Scientist: The target is a T9SS type A sorting domain-containing protein from a Saprospiraceae bacterium.

Target sequence: MPLSVEKNLIINGKLIIYPNPASNEIYIKNYFGPISVFDQLSRNCLKTEGNSVDLSELPNGLYLVKTSVGIGKIILNR

Starting antibody Fv, numbered sequentially along each chain: VH: QVQLKESGPGLVAPSQSLSITCTVSGFSLTDYAINWVRQPPEKGLEWLGMINFFGDTYYNSALKSRLSITKDNSKSQVFLKMNSLQTDDTARYYCAMGGDHDGLDYWGQGTLVTVSA VL: NIMMTQSPSSLAVSAGEKVTMSCKSSQSLLQKGYPNENVAWYQQKPGQSPKLLIYWVSNRFSGVPDRFTGSGSGTDFTLTINSVQTEDLAVYYCHQSKSLMTFGGGTKLEIK

Folding the sequences together gives this model.
């Protein structure tokens, strides 16, 4: 199956990421799998696998969080 | 499948403005940034600018005063405008995007723009 | 702005030979909080759009043969082709995306 079809079936805003705003670490509810974080310059700043991401080394700002089941936007504010 | 296609004017007179449309498919512009890159004949690649998934724009500092990038997420289109064209702006203009890493893995075929009197 | 300087500008080798080309940045590409340096390499064959070879300094993009190897850190980055094939005739570009995006001037590879 094409990636775009699979992605469209999953993306309906059901990705729950907390806390948001975040300060150090985020968690993805009911999820275990690949997680990629992108900054406002579209740089992939983190890639990991699991249900959480440690953001403690990243600067404050807006980030896009991509997973195999959906995409979320978060605010990092410390 | 991811595709990008540029559509531009072909021939433009000096001092006029360039408008190029990048039409994308297979992904959402709310999820991926689109970069503009040009290549003069027989020369190297020059990054022009980017519009990110939030709609923020970033430009090559040498060209910033002449460039404008906008997009329409619902039409899957990104627009490049460049003002005050001169003959050294003759180039193939590409739109490109990256997946989940730092490289640009999807490129259009590019559209040739010739600036000539 | 971060400048990327590639060397050599061109070279010619015989098939089967090892090729090394250099890309140097005007500033360190190490960035606190980011585990990967944002350096990529592209191959552009005559008449074609660029194709991604390497991302994050040393990661081969899908379908890229093992003979292509990226390495380096800080300001000095290298693309190596361990046993050049005739189809490798191309111009090779490095790029950084730590601060906006900048391409190197390219290295033209010819096969004798």
């Amino acid at each position: 199956m094409p990636l775009s079809v699979e992605k469209n079936l999953i993306i309906n805003g059901k990705l729950i990421i907390y806390p948001n705003p975040a300060s150090n670490e985020i968690y993805i509810k009911n999820y275990f799998g690949p997680i990629s974080v992108f900054d406002q310059l579209s740089r992939n700043c983190l890639k990991t696998e699991g249900n959480s991401v440690d953001l403690s080394e990243l600067p404050n700002g807006l980030y896009l969080v991509k997973t195999s089941v959906g995409i979320g936007k978060i605010i990092l504010n410390r | 499948q991811v595709q990008l296609k540029e559509s531009g004017p072909g021939l433009v007179a000096p001092s006029q403005s360039l408008s190029i449309t990048c039409t994308v498919s297979g992904f959402s512009l709310t999820d991926y940034a689109i970069n503009w890159v040009r290549q003069p004949p027989e020369k190297g690649l020059e990054w022009l600018g980017m519009i990110n998934f939030f709609g923020d724009t970033y430009y090559n500092s040498a060209l910033k005063s002449r460039l404008s990038i906008t997009k329409d997420n619902s039409k899957s289109q990104v627009f490049l405008k460049m003002n005050s064209l001169q003959t050294d702006d003759t180039a193939r203009y590409y739109c490109a995007m990256g997946g989940d890493h730092d490289g640009l893995d999807y490129w259009g075929q590019g559209t040739l723009v010739t600036v000539s009197a | 702005n971060i400048m990327m300087t590639q060397s050599p500008s061109s070279l010619a080798v015989s098939a089967g030979e090892k090729v090394t080309m250099s890309c140097k940045s005007s500033q360190s590409l190490l960035q606190k909080g980011y585990p990967n340096e944002n350096v990529a390499w592209y191959q552009q064959k005559p008449g074609q759009s660029p194709k991604l070879l390497i991302y994050w300094v040393s990661n081969r993009f899908s379908g890229v043969p093992d003979r292509f190897t990226g390495s380096g850190s800080g300001t000095d980055f290298t693309l190596t082709i361990n046993s050049v094939q005739t189809e490798d005739l191309a111009v090779y570009y490095c790029h950084q995306s730590k601060s906006l995006m900048t391409f190197g001037g390219g290295t033209k590879l010819e096969i004798k």

Colleague: All the structures and binding effects here are predicted by computation, and none is measured.

Scientist: The first trial is VH G26→D. What happens?

Colleague: Predicted affinity hardly moves. Neither residue makes a lasting target contact from this CDR-H1 position, and the starting design remains the running best.

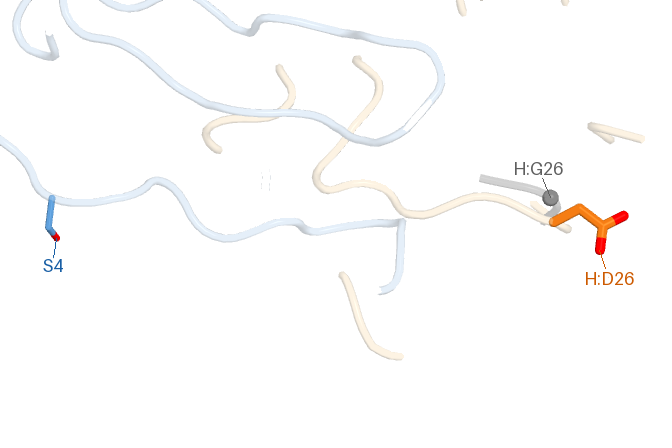
VH G26→D near target S4, with the old side chain gray, the new one orange and target residues blue. Here and below, any dashes link polar atoms that lie close in one sampled model; the description keeps to bonds found in a majority of the models.

Scientist: What about VH F53→L + VL N38→S?

Colleague: The pair underperforms in silico. VH F53, in CDR-H2, lies against target F38, S42 and L64, while VL N38, in CDR-L1, grazes target R43. The mutant has no reliable modelled pose. Leucine may cover that largely hydrophobic patch less well, but either mutation could be responsible.

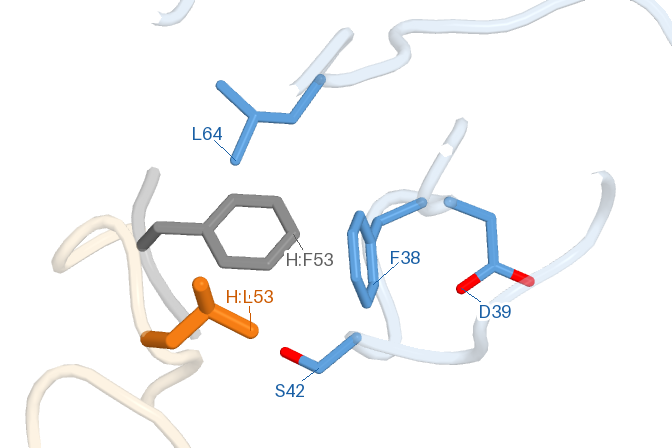
VH F53→L with target F38, D39, S42 and L64.

Scientist: And VH D56→Q + VL S97→H?

Colleague: A large predicted gain, and both enter the running best. In CDR-H2, VH Q56 keeps the aspartate's hydrogen bond to target Q40 and adds packing there. In CDR-L3, VL S97 only brushes target R43, whereas histidine rests against it, bonds to it through the binder's backbone, and hydrogen-bonds to the backbone of target L41. VL Y34 also gains a bond to target R43. This trial alone cannot divide the credit.

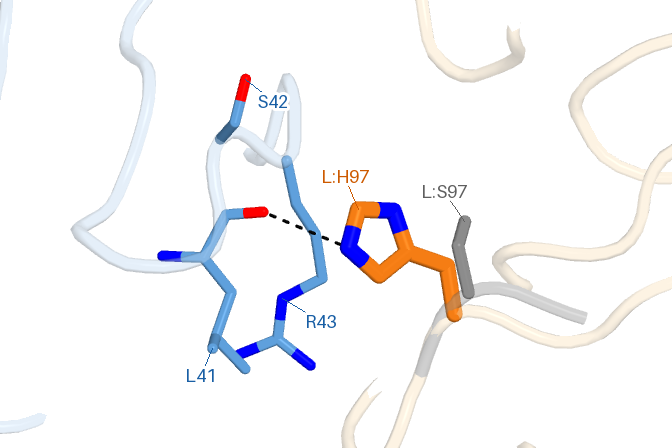
VL S97→H with target L41, S42 and R43.

Scientist: How does VL P35→R fare?

Colleague: Predicted affinity rises, so it is carried forward. The CDR-L1 proline skims target C45 and L46, while arginine hydrogen-bonds to the backbone of target K47. Its length and hydrogen-bond donors probably let it reach a partner that proline cannot.

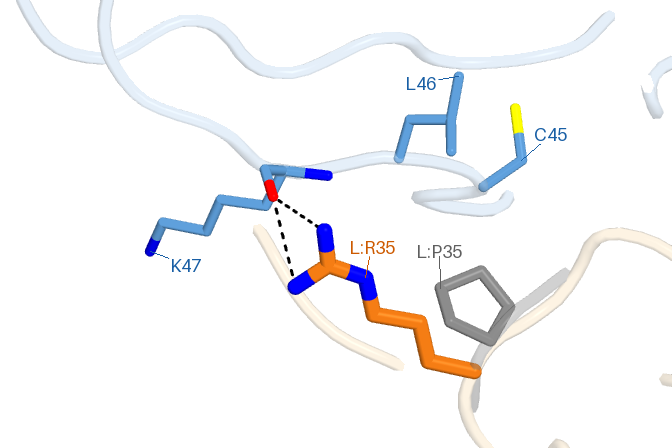
VL P35→R with target C45, L46 and K47.

Scientist: Next is VH N52→D.

Colleague: Predicted affinity falls sharply. This CDR-H2 asparagine hydrogen-bonds to the backbone of target Q40. Aspartate is similar in size but loses the bond, plausibly because it lacks the amide donor. VH F53 also slips off target F38 and S42, and new contacts elsewhere, including with target L9, do not compensate.

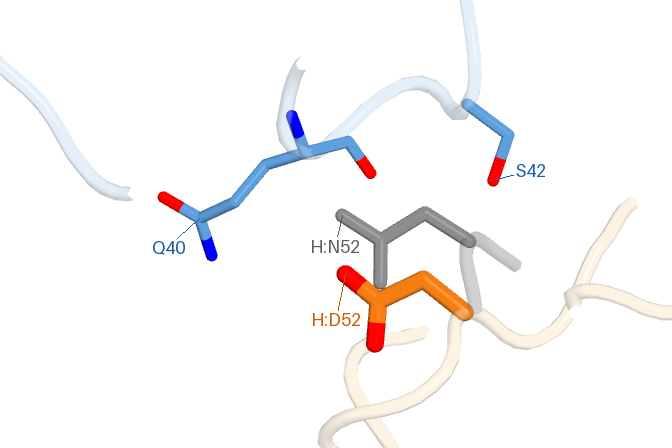
VH N52→D with target Q40 and S42.

Scientist: What does VH F54→W + VL K32→R do?

Colleague: It comes out level in silico, and neither is kept. In CDR-H2, tryptophan covers the same target residues as phenylalanine: Q40, L62, Y63, L64 and K73. That surface seems to accept a larger ring. VL position 32 only grazes target E57 with either side chain, and elsewhere some contacts are traded for others.

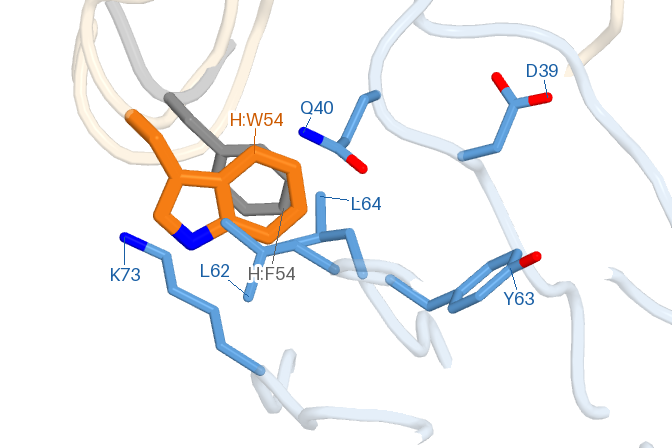
VH F54→W with target D39, Q40, L62, Y63, L64 and K73.

Scientist: And VH F53→K + VH Y58→L?

Colleague: That is far inferior by the score, with no dependable pose. Two CDR-H2 rings go at once: VH F53 from target F38, S42 and L64, and VH Y58 from target Q40 and L41. A charged lysine probably suits the first patch poorly, though its effect is not isolated.

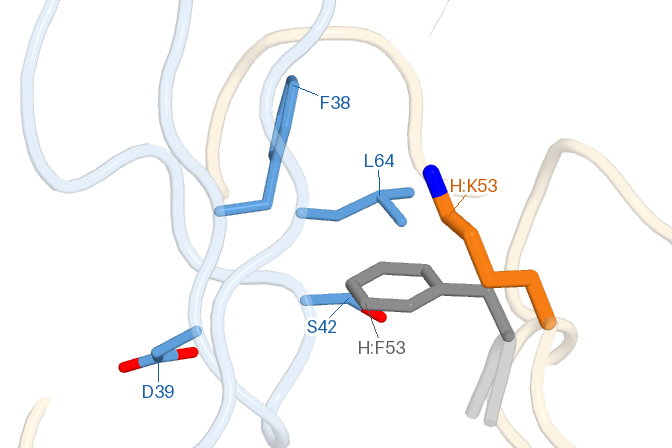
VH F53→K with target F38, D39, S42 and L64.

Scientist: What comes of VL S99→R?

Colleague: A predicted loss. The CDR-L3 serine lightly touches target L41 and R43, and arginine keeps only the slight R43 contact. VH F54 loses target L64, and VH D100 loses its backbone bond to target N44. Extra bulk and positive charge near the target's arginine may unsettle the fit.

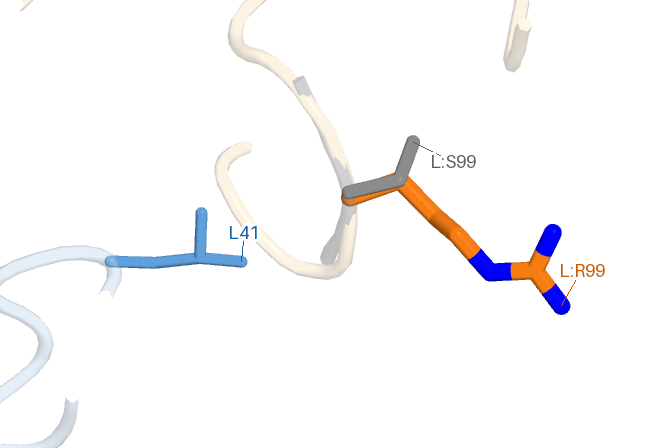
VL S99→R with target L41.

Scientist: Suppose we revert one position with VL H97→S.

Colleague: Predicted affinity drops steeply. Serine gives up the hydrogen bonds to target L41 and R43 and the packing on R43. Since VH Q56 is still present, this isolates the histidine as a major contributor, probably because its ring offers both reach and a polar group. It stays.

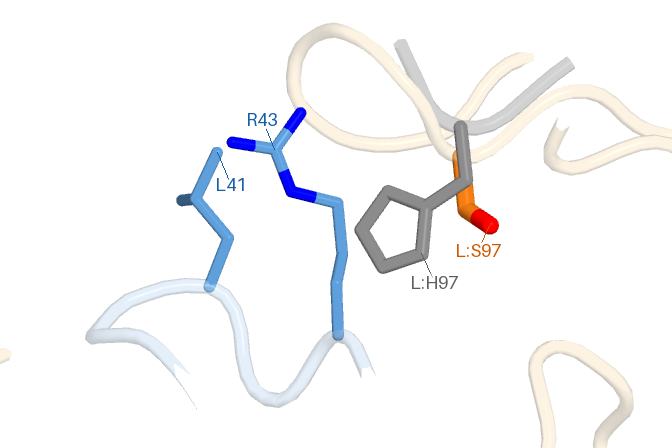
VL H97→S with target L41 and R43.

Scientist: How about VH F54→L + VH Y58→H?

Colleague: They underperform badly in silico. VH L54 still meets target Q40 and L62 but misses Y63, L64 and K73. VH H58 keeps target L41 and loses Q40, while VH F53 leaves target F38 and S42. Smaller side chains seem to cover too little here, though the two effects cannot be separated.

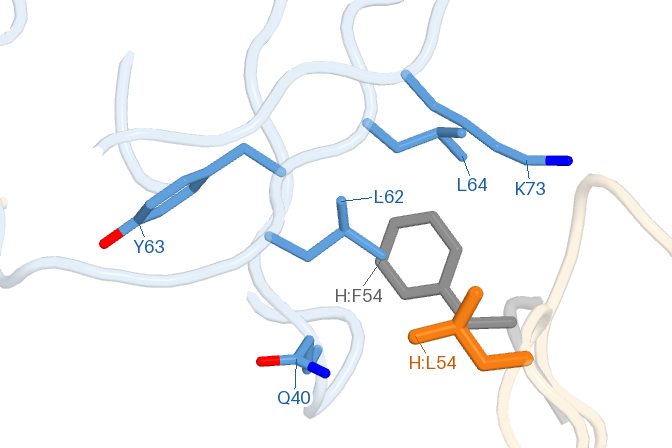
VH F54→L with target Q40, L62, Y63, L64 and K73.

Scientist: Then VH A33→N + VH D100→E?

Colleague: A large predicted loss. VH A33, in CDR-H1, just reaches target S42. VH D100, in CDR-H3, sits against target F38 and bonds through its backbone to target N44. Both replacements are bigger, so crowding is possible, but the mutant's pose is too uncertain to tell.

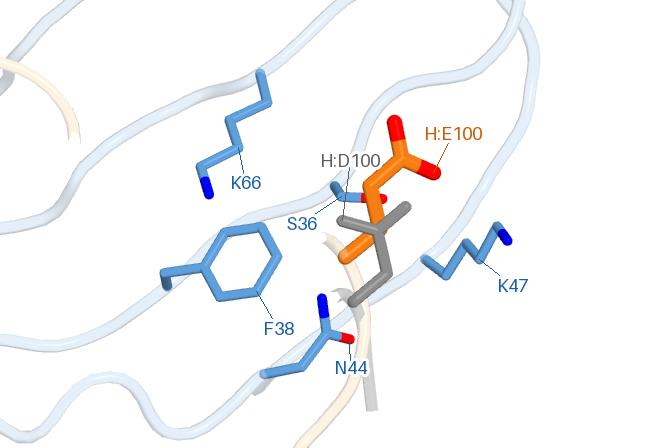
VH D100→E with target S36, F38, N44, K47 and K66.

Scientist: What about VL N38→L on its own?

Colleague: It is inferior by the score. Leucine leans on target R43, which asparagine hardly reaches, and VL W56 gains target K47, while VH F54 loses target L64. Those contacts do not clearly explain the result, and added packing is evidently no guarantee of a predicted gain.

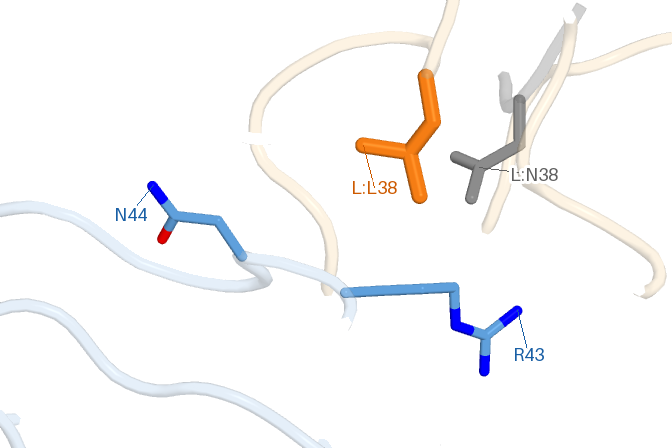
VL N38→L with target R43 and N44.

Scientist: And VH D31→V?

Colleague: This outperforms the running best in silico and replaces it. The CDR-H1 position keeps its backbone bond to target K66 and its contact with target I71, and valine adds packing on K66. VH D102 also settles against target R43. A nonpolar side chain may better suit the isoleucine and the lysine's hydrocarbon stem.

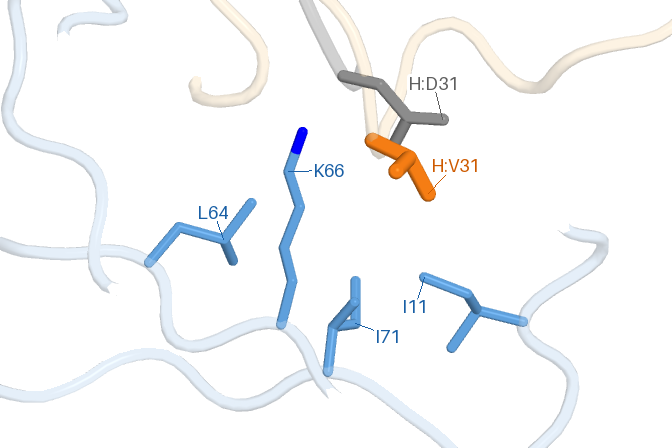
VH D31→V with target I11, L64, K66 and I71.

Scientist: What happens with VH D100→I + VL G33→Y?

Colleague: Predicted affinity holds about steady, so neither is adopted. Isoleucine trades the aspartate's contacts with target F38 and N44, and its salt bridge to K66, for packing on target L9. VH D102 also loses target R43 and N44. In CDR-L1, tyrosine spreads over target E57, L58 and P59, a region glycine scarcely touches. Gains and losses may cancel.

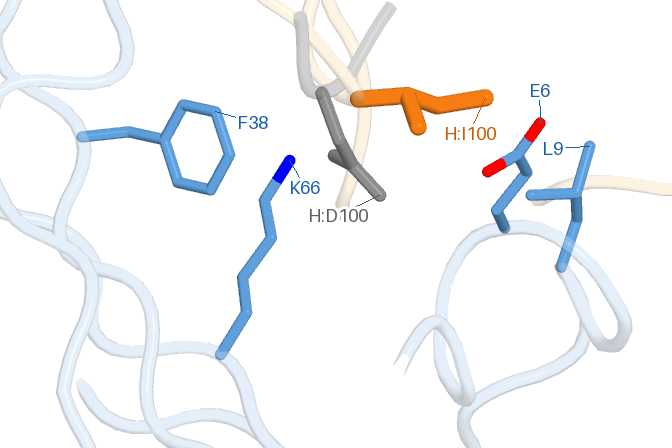
VH D100→I with target E6, L9, F38 and K66.

Scientist: How does VH N52→Y do?

Colleague: It is much inferior by the score, and no trustworthy pose emerges. Tyrosine may be too bulky where asparagine bonds to the backbone of target Q40. Taken with the aspartate result, this suggests that the position needs a compact, neutral donor.

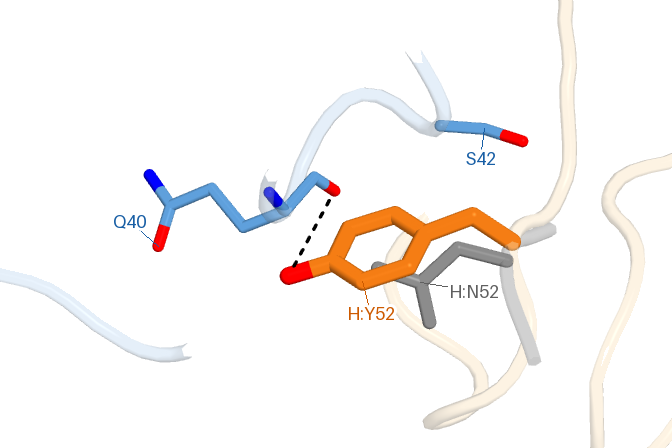
VH N52→Y with target Q40 and S42.

Scientist: And VH Y106→W?

Colleague: There is no clear predicted change. This CDR-H3 tyrosine only brushes target K7, and tryptophan finds no persistent contact, so little seems at stake. Tyrosine stays.

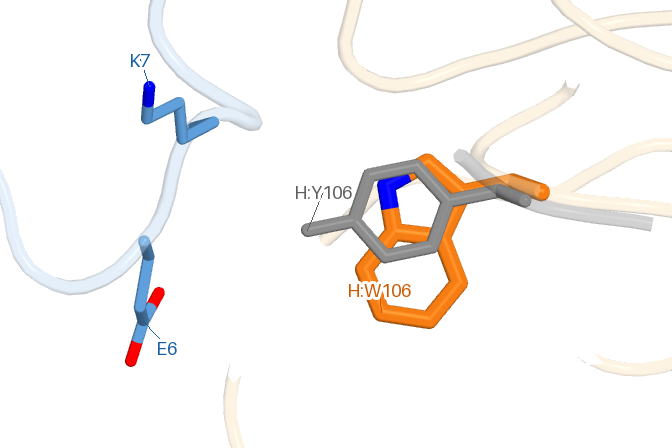
VH Y106→W with target E6 and K7.

Scientist: What of VL F61→Y?

Colleague: It ties in silico and is not kept. Neither ring engages the target steadily from CDR-L2. Elsewhere, VL H97 picks up a backbone bond to target R43, while VH D102 loses target R43 and N44.

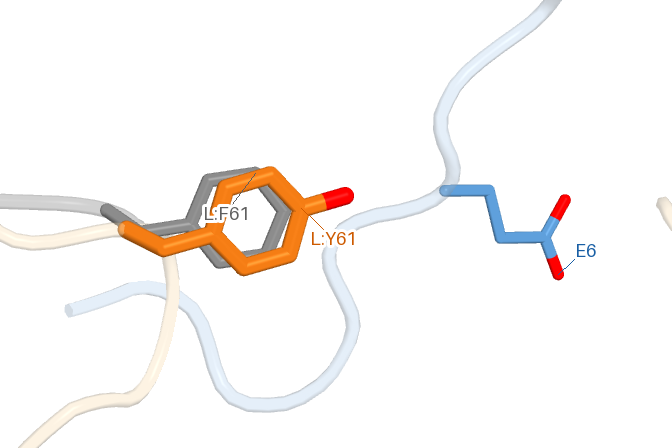
VL F61→Y with target E6.

Scientist: Which design is best overall?

Colleague: The one with VH D31→V + VH D56→Q + VL P35→R + VL S97→H. Its predicted affinity is far above the starting design's, and its interface is modelled with confidence.

Final sequence: VH: QVQLKESGPGLVAPSQSLSITCTVSGFSLTVYAINWVRQPPEKGLEWLGMINFFGQTYYNSALKSRLSITKDNSKSQVFLKMNSLQTDDTARYYCAMGGDHDGLDYWGQGTLVTVSA VL: NIMMTQSPSSLAVSAGEKVTMSCKSSQSLLQKGYRNENVAWYQQKPGQSPKLLIYWVSNRFSGVPDRFTGSGSGTDFTLTINSVQTEDLAVYYCHQHKSLMTFGGGTKLEIK

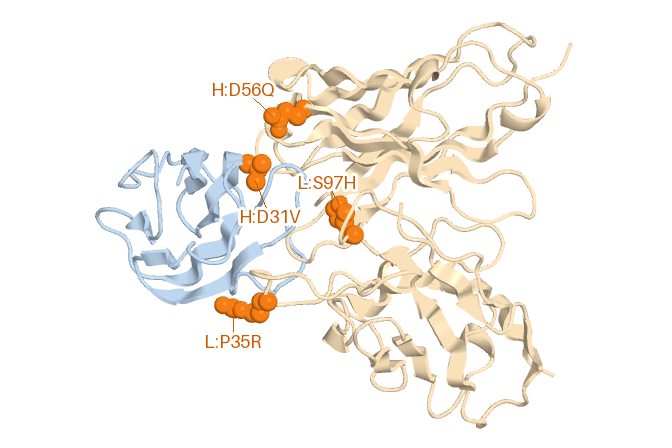
The whole final complex, with the target pale blue, the binder pale orange and side chains that differ from the start as orange spheres.

Scientist: So what does this target want from a binder?

Colleague: The predictions favor a close polar fit around the target loop from D39 to N44. VH N52 supplies a small amide for the Q40 backbone, and VL H97 a polar ring spanning L41 and R43. VH Q56, VH D102, VL Q31, VL Y34 and VL K98 add hydrogen bonds along that loop, while VH M50 and VL W56 pack against it.

They also favor aromatics at VH 53, 54 and 58, covering target F38, L41 and L62 to L64, although that evidence comes from paired mutations. A small hydrophobe suits VH 31, beside target K66 and I71. Arginine helps at VL 35, though its bond to target K47 is not evident in the final model. VH D100 pairs with target K66 but appears replaceable, at least alongside VL Y33.

The predictions argue against aspartate or tyrosine at VH 52, serine at VL 97, arginine at VL 99, leucine at VL 38, and probably shrinking the CDR-H2 aromatics. The mutations at the margins, VH 26, VH 106 and VL 61, make little predicted difference.